A single tyrosine sits among many aspartates and glutamates at one site on the 3D domain-containing protein from Pseudonocardiaceae. That acidic surface is the target for a 94-residue minibinder, which meets it through strands and loops.

The target sequence: MPNAVGTITFYAAEDNDPPGSREIAFPEVLHGRAGGTGTFADPLTFAAADGVFAPGTRIYVPDVKRYFILEDTCATCSGSHIDLWVGPATDSAVLDCEDALTHDDARPYEVAPPPTLPVTPGDLYRSGTCFKP

The starting binder: QVVLDAEAVSRNNPDFRGPDGEPRVLVALAMRNGEPVEYKVVVQLPPGAPPVLKIYEKEEKGARKVFERELPPEAADITPEELLALTLEALAAL

The two are predicted to dock like this:
């Protein structure tokens, strides 16, 4: 059951500085770099404001049917705002996918979720194809 | 009111056609009402369709599309100078 509500945004390697970077603030947590498949056992990276979540906090996001783990920071995020890794793509179409996935309003998600929730595994953006809920 | 920093735009176009071949200004730093705003500007070249100018307002991580305009077919061959001029025009319209 969702137990949090916040702004949900998305990022890819294209958005990083330099473009293509997969560096994360907490490489010791799981992946070393931004990654994952979105399963409970191999959640995708997410970022949030420093100090809001303990590194290694797992969440489930119903909007995208995937698990995420806190491994990165987002300096412009505040409160319950989460920033979700969509994949290592650097082509400009990934920006269209991020825009399409982003809602204008706050969205529900679950902190410390059970391992039994439905998963569509893999990157949210891959080879010109954006996840379609 | 958007005022473009021409030095920042020039700095942010070091590889005019990125690895995907699309003309782009990767990051344009602008001032809006006295505050800095960063944009990413690209001319997308979809197969079998006209070129499309798109501008995204850059969050630290992530992007929101704020401008989109279909371009004439010759824009596929746009020069860096032409793209900069088009970028300035488009940002002034925001």
């Amino acid at each position: 059951m969702p137990n949090a509500v916040g702004t949900i945004t998305f990022y890819a390697a294209e958005d990083n500085d330099p473009p293509g970077s997969r560096e994360i603030a907490f490489p010791e947590v799981l992946h070393g770099r931004a990654g994952g498949t979105g399963t409970f056992a191999d959640p995708l990276t997410f970022a949030a404001a420093d100090g809001v979540f303990a590194p290694g906090t797992r969440i489930y996001v119903p909007d995208v049917k995937r698990y995420f783990i806190l491994e990165d920071t987002c300096a412009t995020c505040s409160g319950s705002h989460i920033d979700l890794w969509v994949g290592p793509a650097t082509d400009s179409a990934v920006l269209d996918c991020e825009d399409a996935l982003t809602h204008d309003d706050a969205r529900p998600y679950e902190v410390a979720p059970p391992p039994t929730l439905p998963v569509t595994p893999g990157d949210l953006y891959r080879s010109g194809t954006c996840f379609k809920p | 009111q958007v005022v473009l920093d021409a030095e920042a735009v020039s700095r942010n176009n070091p590889d005019f056609r990125g690895p995907d071949g699309e003309p782009r200004v990767l990051v344009a730093l602008a001032m809006r009402n006295g505050e800095p705003v960063e944009y990413k500007v690209v001319v997308q070249l979809p197969p079998g369709a006209p070129p499309v100018l798109k501008i995204y307002e850059k969050e630290e991580k992530g992007a929101r599309k704020v401008f989109e305009r279909e371009l004439p077919p010759e824009a596929a061959d746009i020069t860096p100078e032409e793209l900069l001029a088009l970028t300035l025009e488009a940002l002034a319209a925001l």

Every structure and outcome here is computed rather than measured, so any of them may be mistaken. Each candidate makes swaps in the binder and is compared with the baseline, the best design so far.

## Lys40

What does valine do in place of Lys40, which forms a salt bridge with the target's Glu14? Predicted binding is greatly reduced, and no reliable pose emerges. Valine removes the charge and may be too short to offer another contact in return.

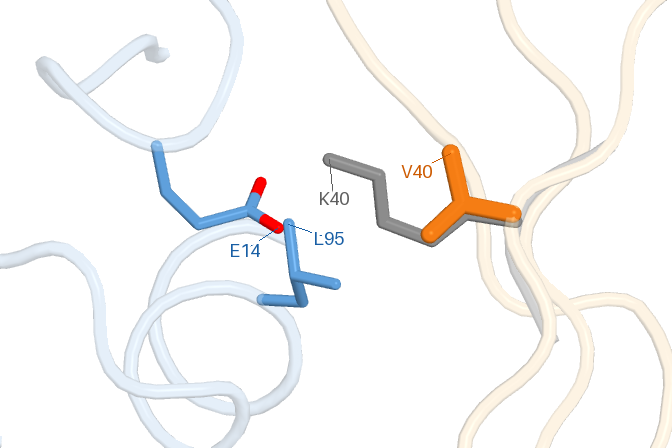
Valine (orange) in place of Lys40 (gray), with the target's Glu14 and Leu95 in blue. The close-ups each come from a single predicted structure, whose polar contacts are dashed; the text counts only contacts that most of the models share.

## Ala63

How does serine fare in place of Ala63, a strand residue that only grazes the target around Asp15 and Leu95? The modelled interface improves, making this the baseline. Ser63 hydrogen-bonds to the target's Asp15 through both side chain and backbone, which probably secures a loose contact.

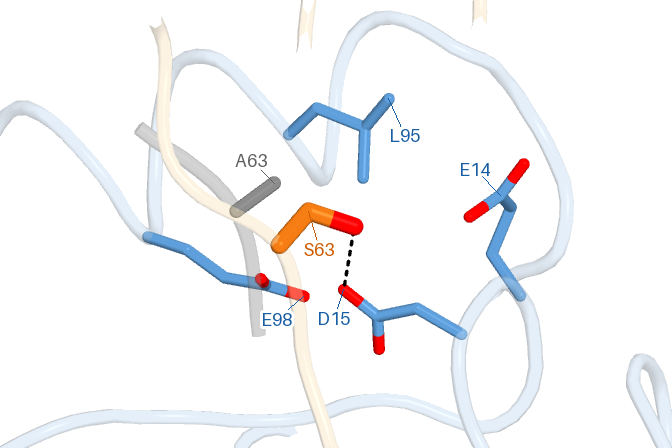
Serine in place of Ala63, with the target's Asp15, Leu95 and Glu98.

## Lys61

The binder's Lys61 rests against the target's Tyr11, hydrogen-bonds to its Asn16 and pairs with its Asp72. What happens with methionine in its place? The candidate scores far below the baseline, with no dependable pose. Methionine is similarly long and flexible, so the missing charged tip is the likely cause.

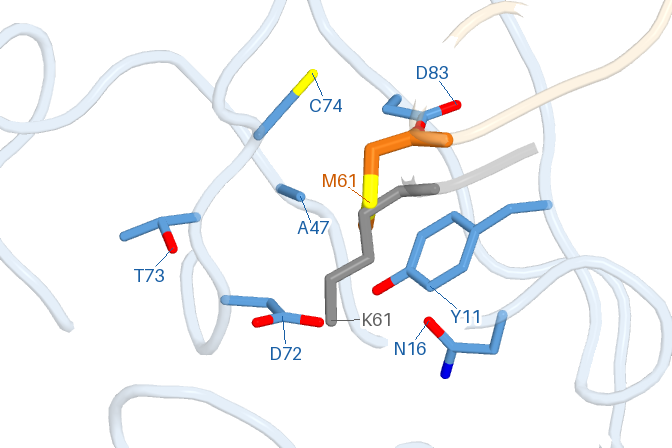
Methionine in place of Lys61, with the target's Tyr11, Asn16, Asp72 and Asp83.

## Tyr56

What about glutamate in place of Tyr56, which lies against the target's Leu95? The swap is predicted to be severely damaging and leaves the binder's placement uncertain. It plausibly costs hydrophobic packing while bringing negative charge near the target's Asp96.

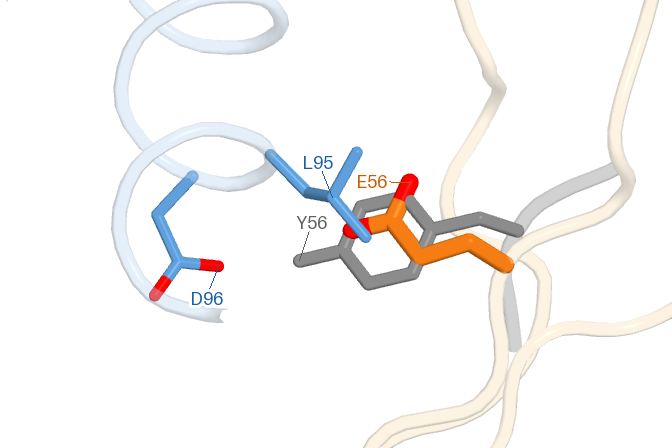
Glutamate in place of Tyr56, with the target's Leu95 and Asp96.

## Lys54

On the same strand, Lys54 makes a salt bridge with the target's Asp96. Can methionine take its place? Predicted binding falls sharply, and the binder finds no convincing position. A neutral side chain cannot keep the charge pair, which seems to anchor this strand.

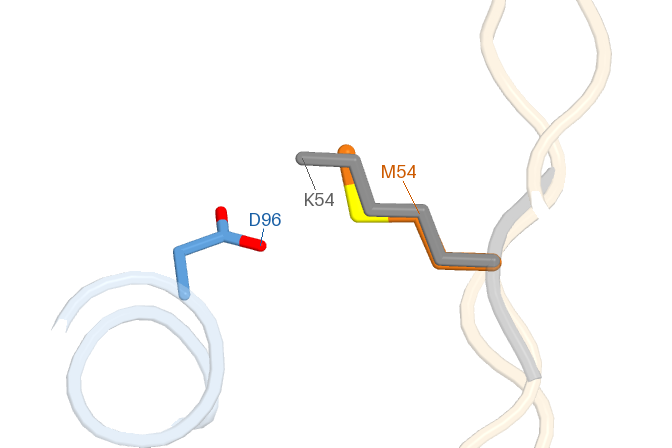
Methionine in place of Lys54, with the target's Asp96.

## Leu26

Does lysine in place of Leu26 matter, when this first-strand residue has no lasting contact with the target? The candidate outperforms the baseline in silico and replaces it. Lys26 makes no lasting contact either, though the binder's Glu22 and Gln44 gain hydrogen bonds to the target's Ser92. Any effect looks indirect, perhaps through a net charge better suited to an acidic partner.

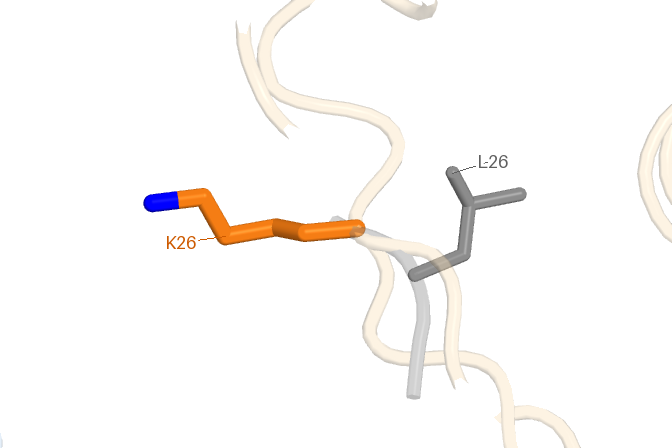
Lysine in place of Leu26, with no target residue near enough to draw.

## Lys54, Glu60 and Gly62

What follows from arginine in place of Lys54, leucine in place of Glu60 and phenylalanine in place of Gly62? Lys54 pairs with the target's Asp96, Glu60 hydrogen-bonds to the target's Ala75 backbone near its Asp17, and Gly62 bonds backbone to backbone with the target's Asp15. The modelled interface deteriorates badly. With no trustworthy pose, the three effects cannot be separated.

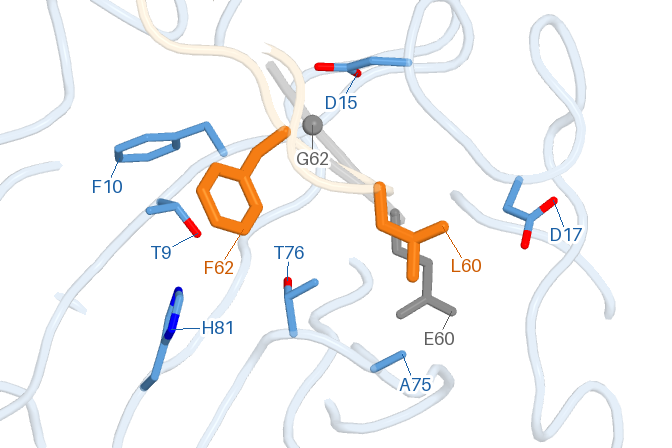
Leucine in place of Glu60 and phenylalanine in place of Gly62, with the target's Asp15, Asp17 and Ala75.

## Tyr56, Glu60 and Lys61

How about leucine in place of Tyr56, asparagine in place of Glu60 and isoleucine in place of Lys61? On the target, the tyrosine touches Leu95 and Asp96, the glutamate Ala75, and the lysine Tyr11, Asn16, Asp72 and Thr73. This candidate heavily underperforms in silico and lacks a settled pose. Losing either the ring or the lysine's charge could account for that.

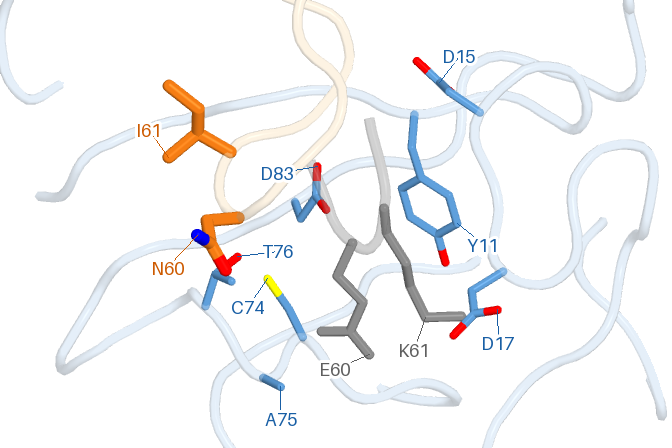
Isoleucine in place of Lys61 and asparagine in place of Glu60, with the target's Tyr11, Ala75 and Asp83.

## Glu22, Lys54 and Lys61

What comes of aspartate in place of Glu22, leucine in place of Lys54 and methionine in place of Lys61? The originals engage the target's Ser92, Asp96 and Asp72, respectively. Predicted binding is much reduced, with no credible arrangement of the complex. The lost lysines are likely culprits, since each was costly to replace alone.

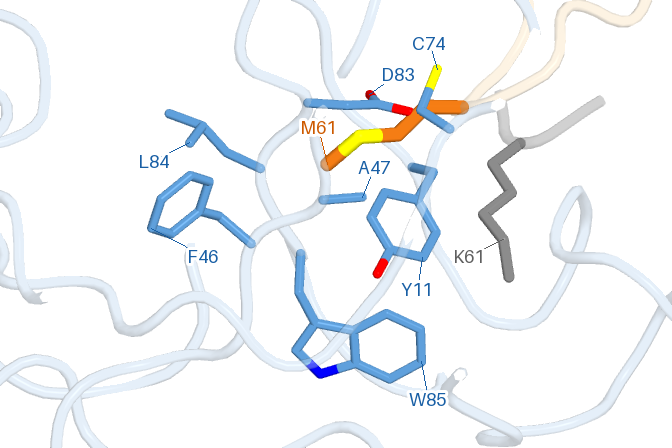
Methionine in place of Lys61, with the target's Tyr11, Ala47, Cys74 and Asp83.

## Arginine at position 62

What does arginine do in place of Gly62, whose backbone bonds to that of the target's Asp15? It scores far below the baseline. Arg62 reaches the target's Thr102 and forms a salt bridge with its Asp104, but both this position and the binder's Lys58 lose their bonds to the Asp15 backbone. Glycine may permit a local shape that larger residues disturb.

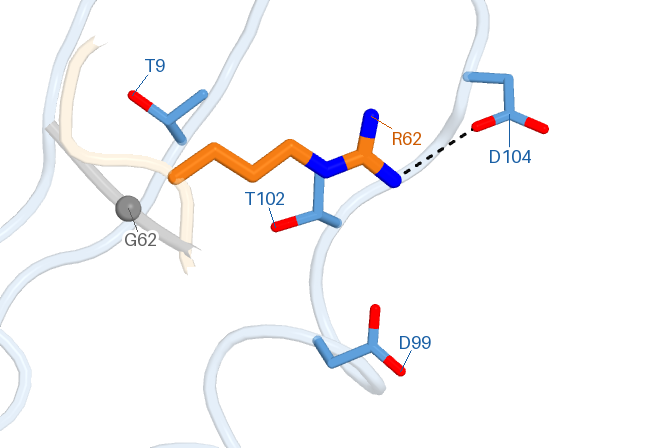
Arginine in place of Gly62, with the target's Thr102 and Asp104.

## Lysine at position 62

Would lysine in place of Gly62, starting from that same backbone contact, behave differently? It too is predicted to be very damaging. Lys62 meets the target's Thr102 and Asp104, the same backbone bonds vanish, and the binder shifts. An added salt bridge apparently cannot repay the loss of glycine's fit.

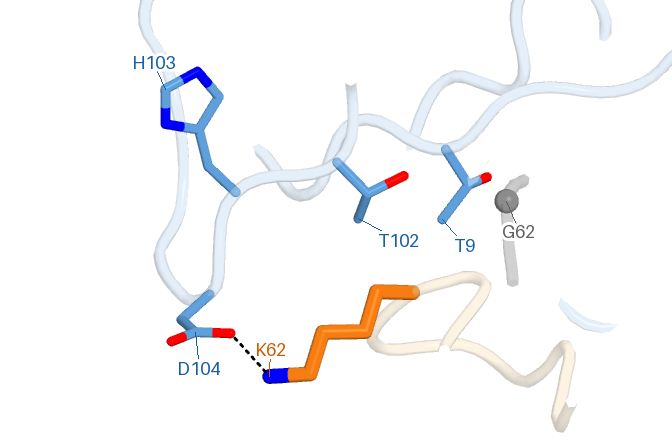
Lysine in place of Gly62, with the target's Thr102, His103 and Asp104.

## Lys40 and Glu60

The binder's Lys40 pairs with the target's Glu14, while Glu60 touches the target's Ala75. What if histidine stands in place of Lys40 and lysine in place of Glu60? Predicted binding is reduced. His40 leans on the target's Asp15, and Lys60 finds no regular partner. The lost contacts may outweigh the new one, but neither swap is isolated.

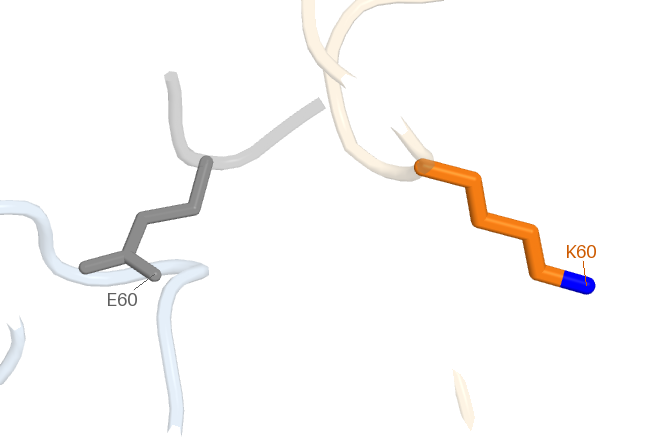
Lysine in place of Glu60, with no target residue close enough to show.

## Arginine at position 61

Can arginine serve in place of Lys61, which contacts the target's Tyr11, Asn16, Asp72 and Thr73? The modelled interface deteriorates. Arg61 keeps the charge yet holds none of those contacts, suggesting that its broad, flat tip fits less well than lysine's compact amine.

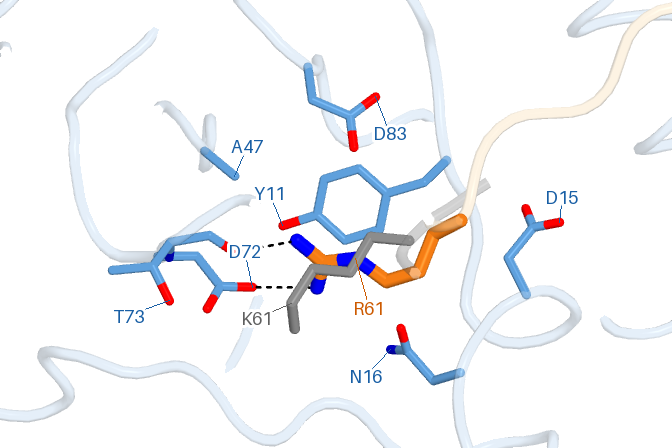
Arginine in place of Lys61, with the target's Tyr11, Asn16, Asp72 and Asp83.

## Glu59 and Glu60

What happens with isoleucine in place of Glu59 and glycine in place of Glu60? The first glutamate only brushes the target's Asp15 and Thr76, and the second touches its Ala75 while sitting near its like-charged Asp17. The pair scores above the baseline and is carried forward.

Ile59 packs against the target's Thr9, Gly60's backbone bonds to the target's Thr76, and the binder's Arg24 gains links to the target's Glu14 and Thr90. Shedding two acids probably eases repulsion, though their shares of the gain are unknown.

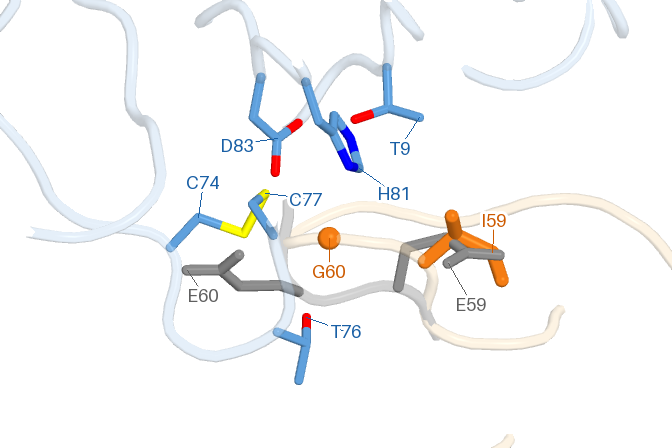
Isoleucine in place of Glu59 and glycine in place of Glu60, with the target's Thr9 and Thr76.

## Arg24, Lys61 and Lys65

How does the binder take threonine in place of Arg24, glutamate in place of Lys61 and glycine in place of Lys65? On the target, the first currently holds Glu14 and Thr90, the second Tyr11, Asp72, Cys74 and Asp83, and the third Asp99. Predicted binding drops steeply. Gly65 retains a backbone bond, but Thr24 loses contact and Glu61 puts an acid beside the target's Asp83, both plausible penalties.

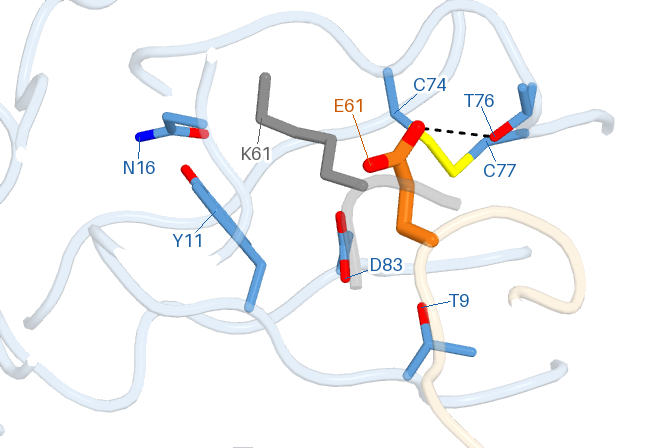
Glutamate in place of Lys61, with the target's Tyr11, Cys74 and Asp83.

## Arg24 and Gly62

What about alanine in place of Arg24, partner to the target's Glu14 and Thr90, with proline in place of Gly62, which now only skims the surface? The candidate underperforms in silico by a wide margin. Ala24 loses contact, Pro62 meets the target's Thr9, and the binder's Lys61 loses its backbone bond to the target's Asp83. Proline's rigidity, the lost arginine or both may be responsible.

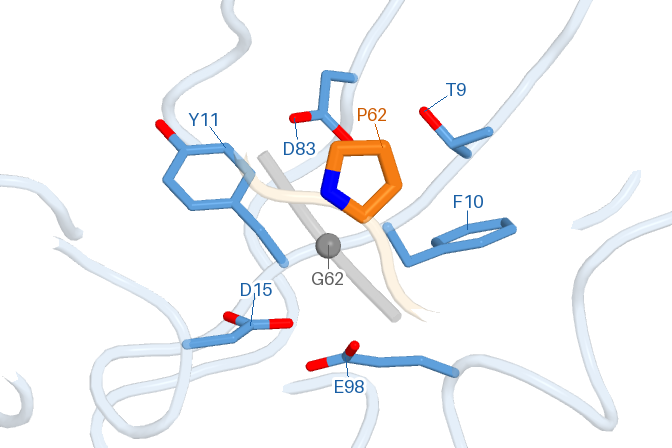
Proline in place of Gly62, with the target's Thr9, Asp15 and Asp83.

## Phe16, Val25 and Lys40

What does leucine do in place of each of Phe16, Val25 and Lys40? Only Lys40 has a consistent target contact, its salt bridge with Glu14. Predicted binding is improved, and all three swaps enter the baseline.

Leu40 rests on the target's Asp15, which the binder's Lys58 now grips with a salt bridge and a hydrogen bond, while Lys61 regains the target's Asn16. Leucine may reach where valine could not, but Leu16 and Leu25 could also contribute without touching the target.

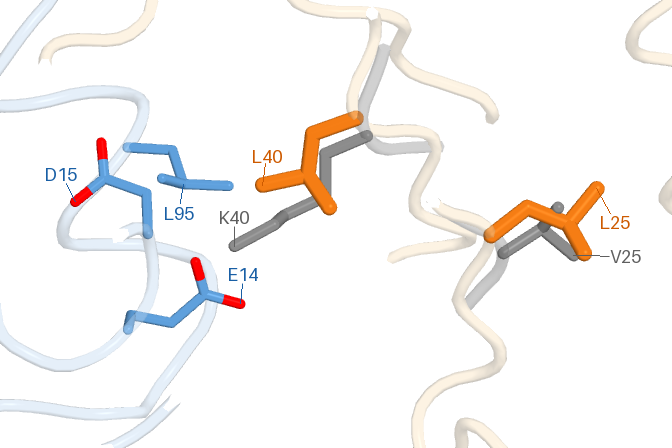
Leucine in place of Lys40 and Val25, with the target's Glu14, Asp15 and Leu95.

## Arg24 and Lys61

What is the effect of asparagine in place of Arg24 and valine in place of Lys61? Arg24 pairs with the target's Glu14 and bonds to its Thr90 backbone, while Lys61 nestles among the target's Tyr11, Asn16, Ala47, Cys74 and Asp83 and pairs with its Asp72. The candidate scores far below the baseline, and its pose is too uncertain to reveal new contacts. Losing two salt bridges is a likely reason, though neither swap is tested alone.

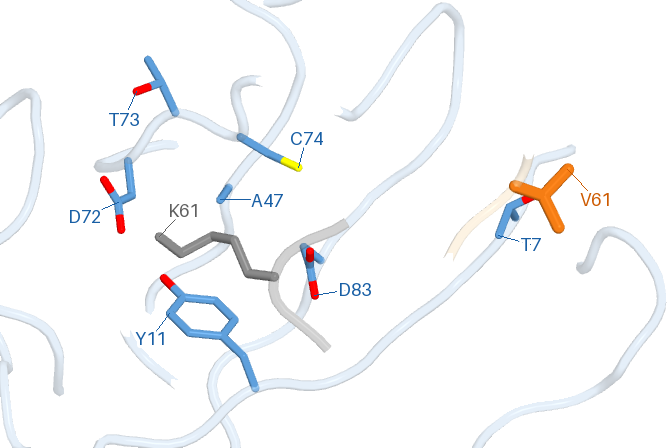
Valine in place of Lys61, with the target's Tyr11, Asp72, Cys74 and Asp83.

## Asn12, Leu40 and Ser63

What results from glutamate in place of Asn12, arginine in place of Leu40 and lysine in place of Ser63? Asn12 has no stable target contact, while the other two touch the target's Asp15, and Ser63's backbone also bonds to the target's Glu98. Predicted binding is essentially unchanged, so the baseline stays.

Arg40 and Lys63 form salt bridges with the target's Glu14 and Asp15, but the binder's Lys58 loses its bonds to Asp15. The gains and losses may simply cancel.

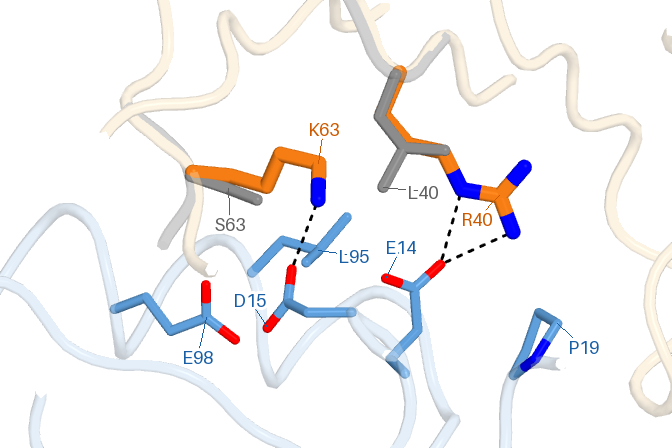
Lysine in place of Ser63 and arginine in place of Leu40, with the target's Glu14, Asp15, Leu95 and Glu98.

## What the predictions favor

The best design is the candidate with three new leucines, which scores far above the start. Its accumulated swaps give it Leu16, Leu25, Lys26, Leu40, Ile59, Gly60 and Ser63.

Its sequence: QVVLDAEAVSRNNPDLRGPDGEPRLKVALAMRNGEPVEYLVVVQLPPGAPPVLKIYEKIGKGSRKVFERELPPEAADITPEELLALTLEALAAL

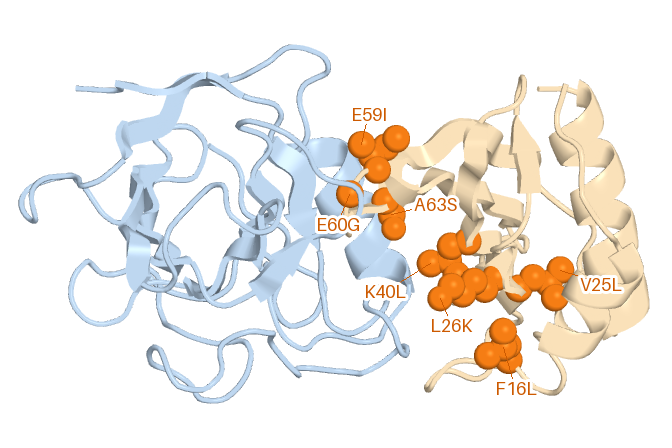
The final complex, with the target pale blue, the binder pale orange and side chains that differ from the start as orange spheres.

The predictions favor precisely placed positive charge. Binder position 61 wants lysine, lying against the target's Tyr11 and pairing with its Asp72, and even arginine falls short there. Facing the target's helix, the favored residues are lysine at position 54 for the target's Asp96 and tyrosine at 56 for its Leu95. The binder's Arg24 and Arg64 add salt bridges, though the former is only changed alongside other swaps and the latter is untested.

Around Lys61, the models prefer small residues: glycine at 62, glycine at 60 together with isoleucine at 59, and serine at 63 to hydrogen-bond with the target's Asp15. Lysine is also tolerated at 63 in combination. Position 40 seems to need reach more than charge, since lysine, leucine and arginine all appear in competitive designs.

The predictions argue against neutralizing Lys54 or Lys61, putting acids at 56 or 61, shortening position 40 to valine, and giving position 62 a large side chain, even one that makes a new salt bridge.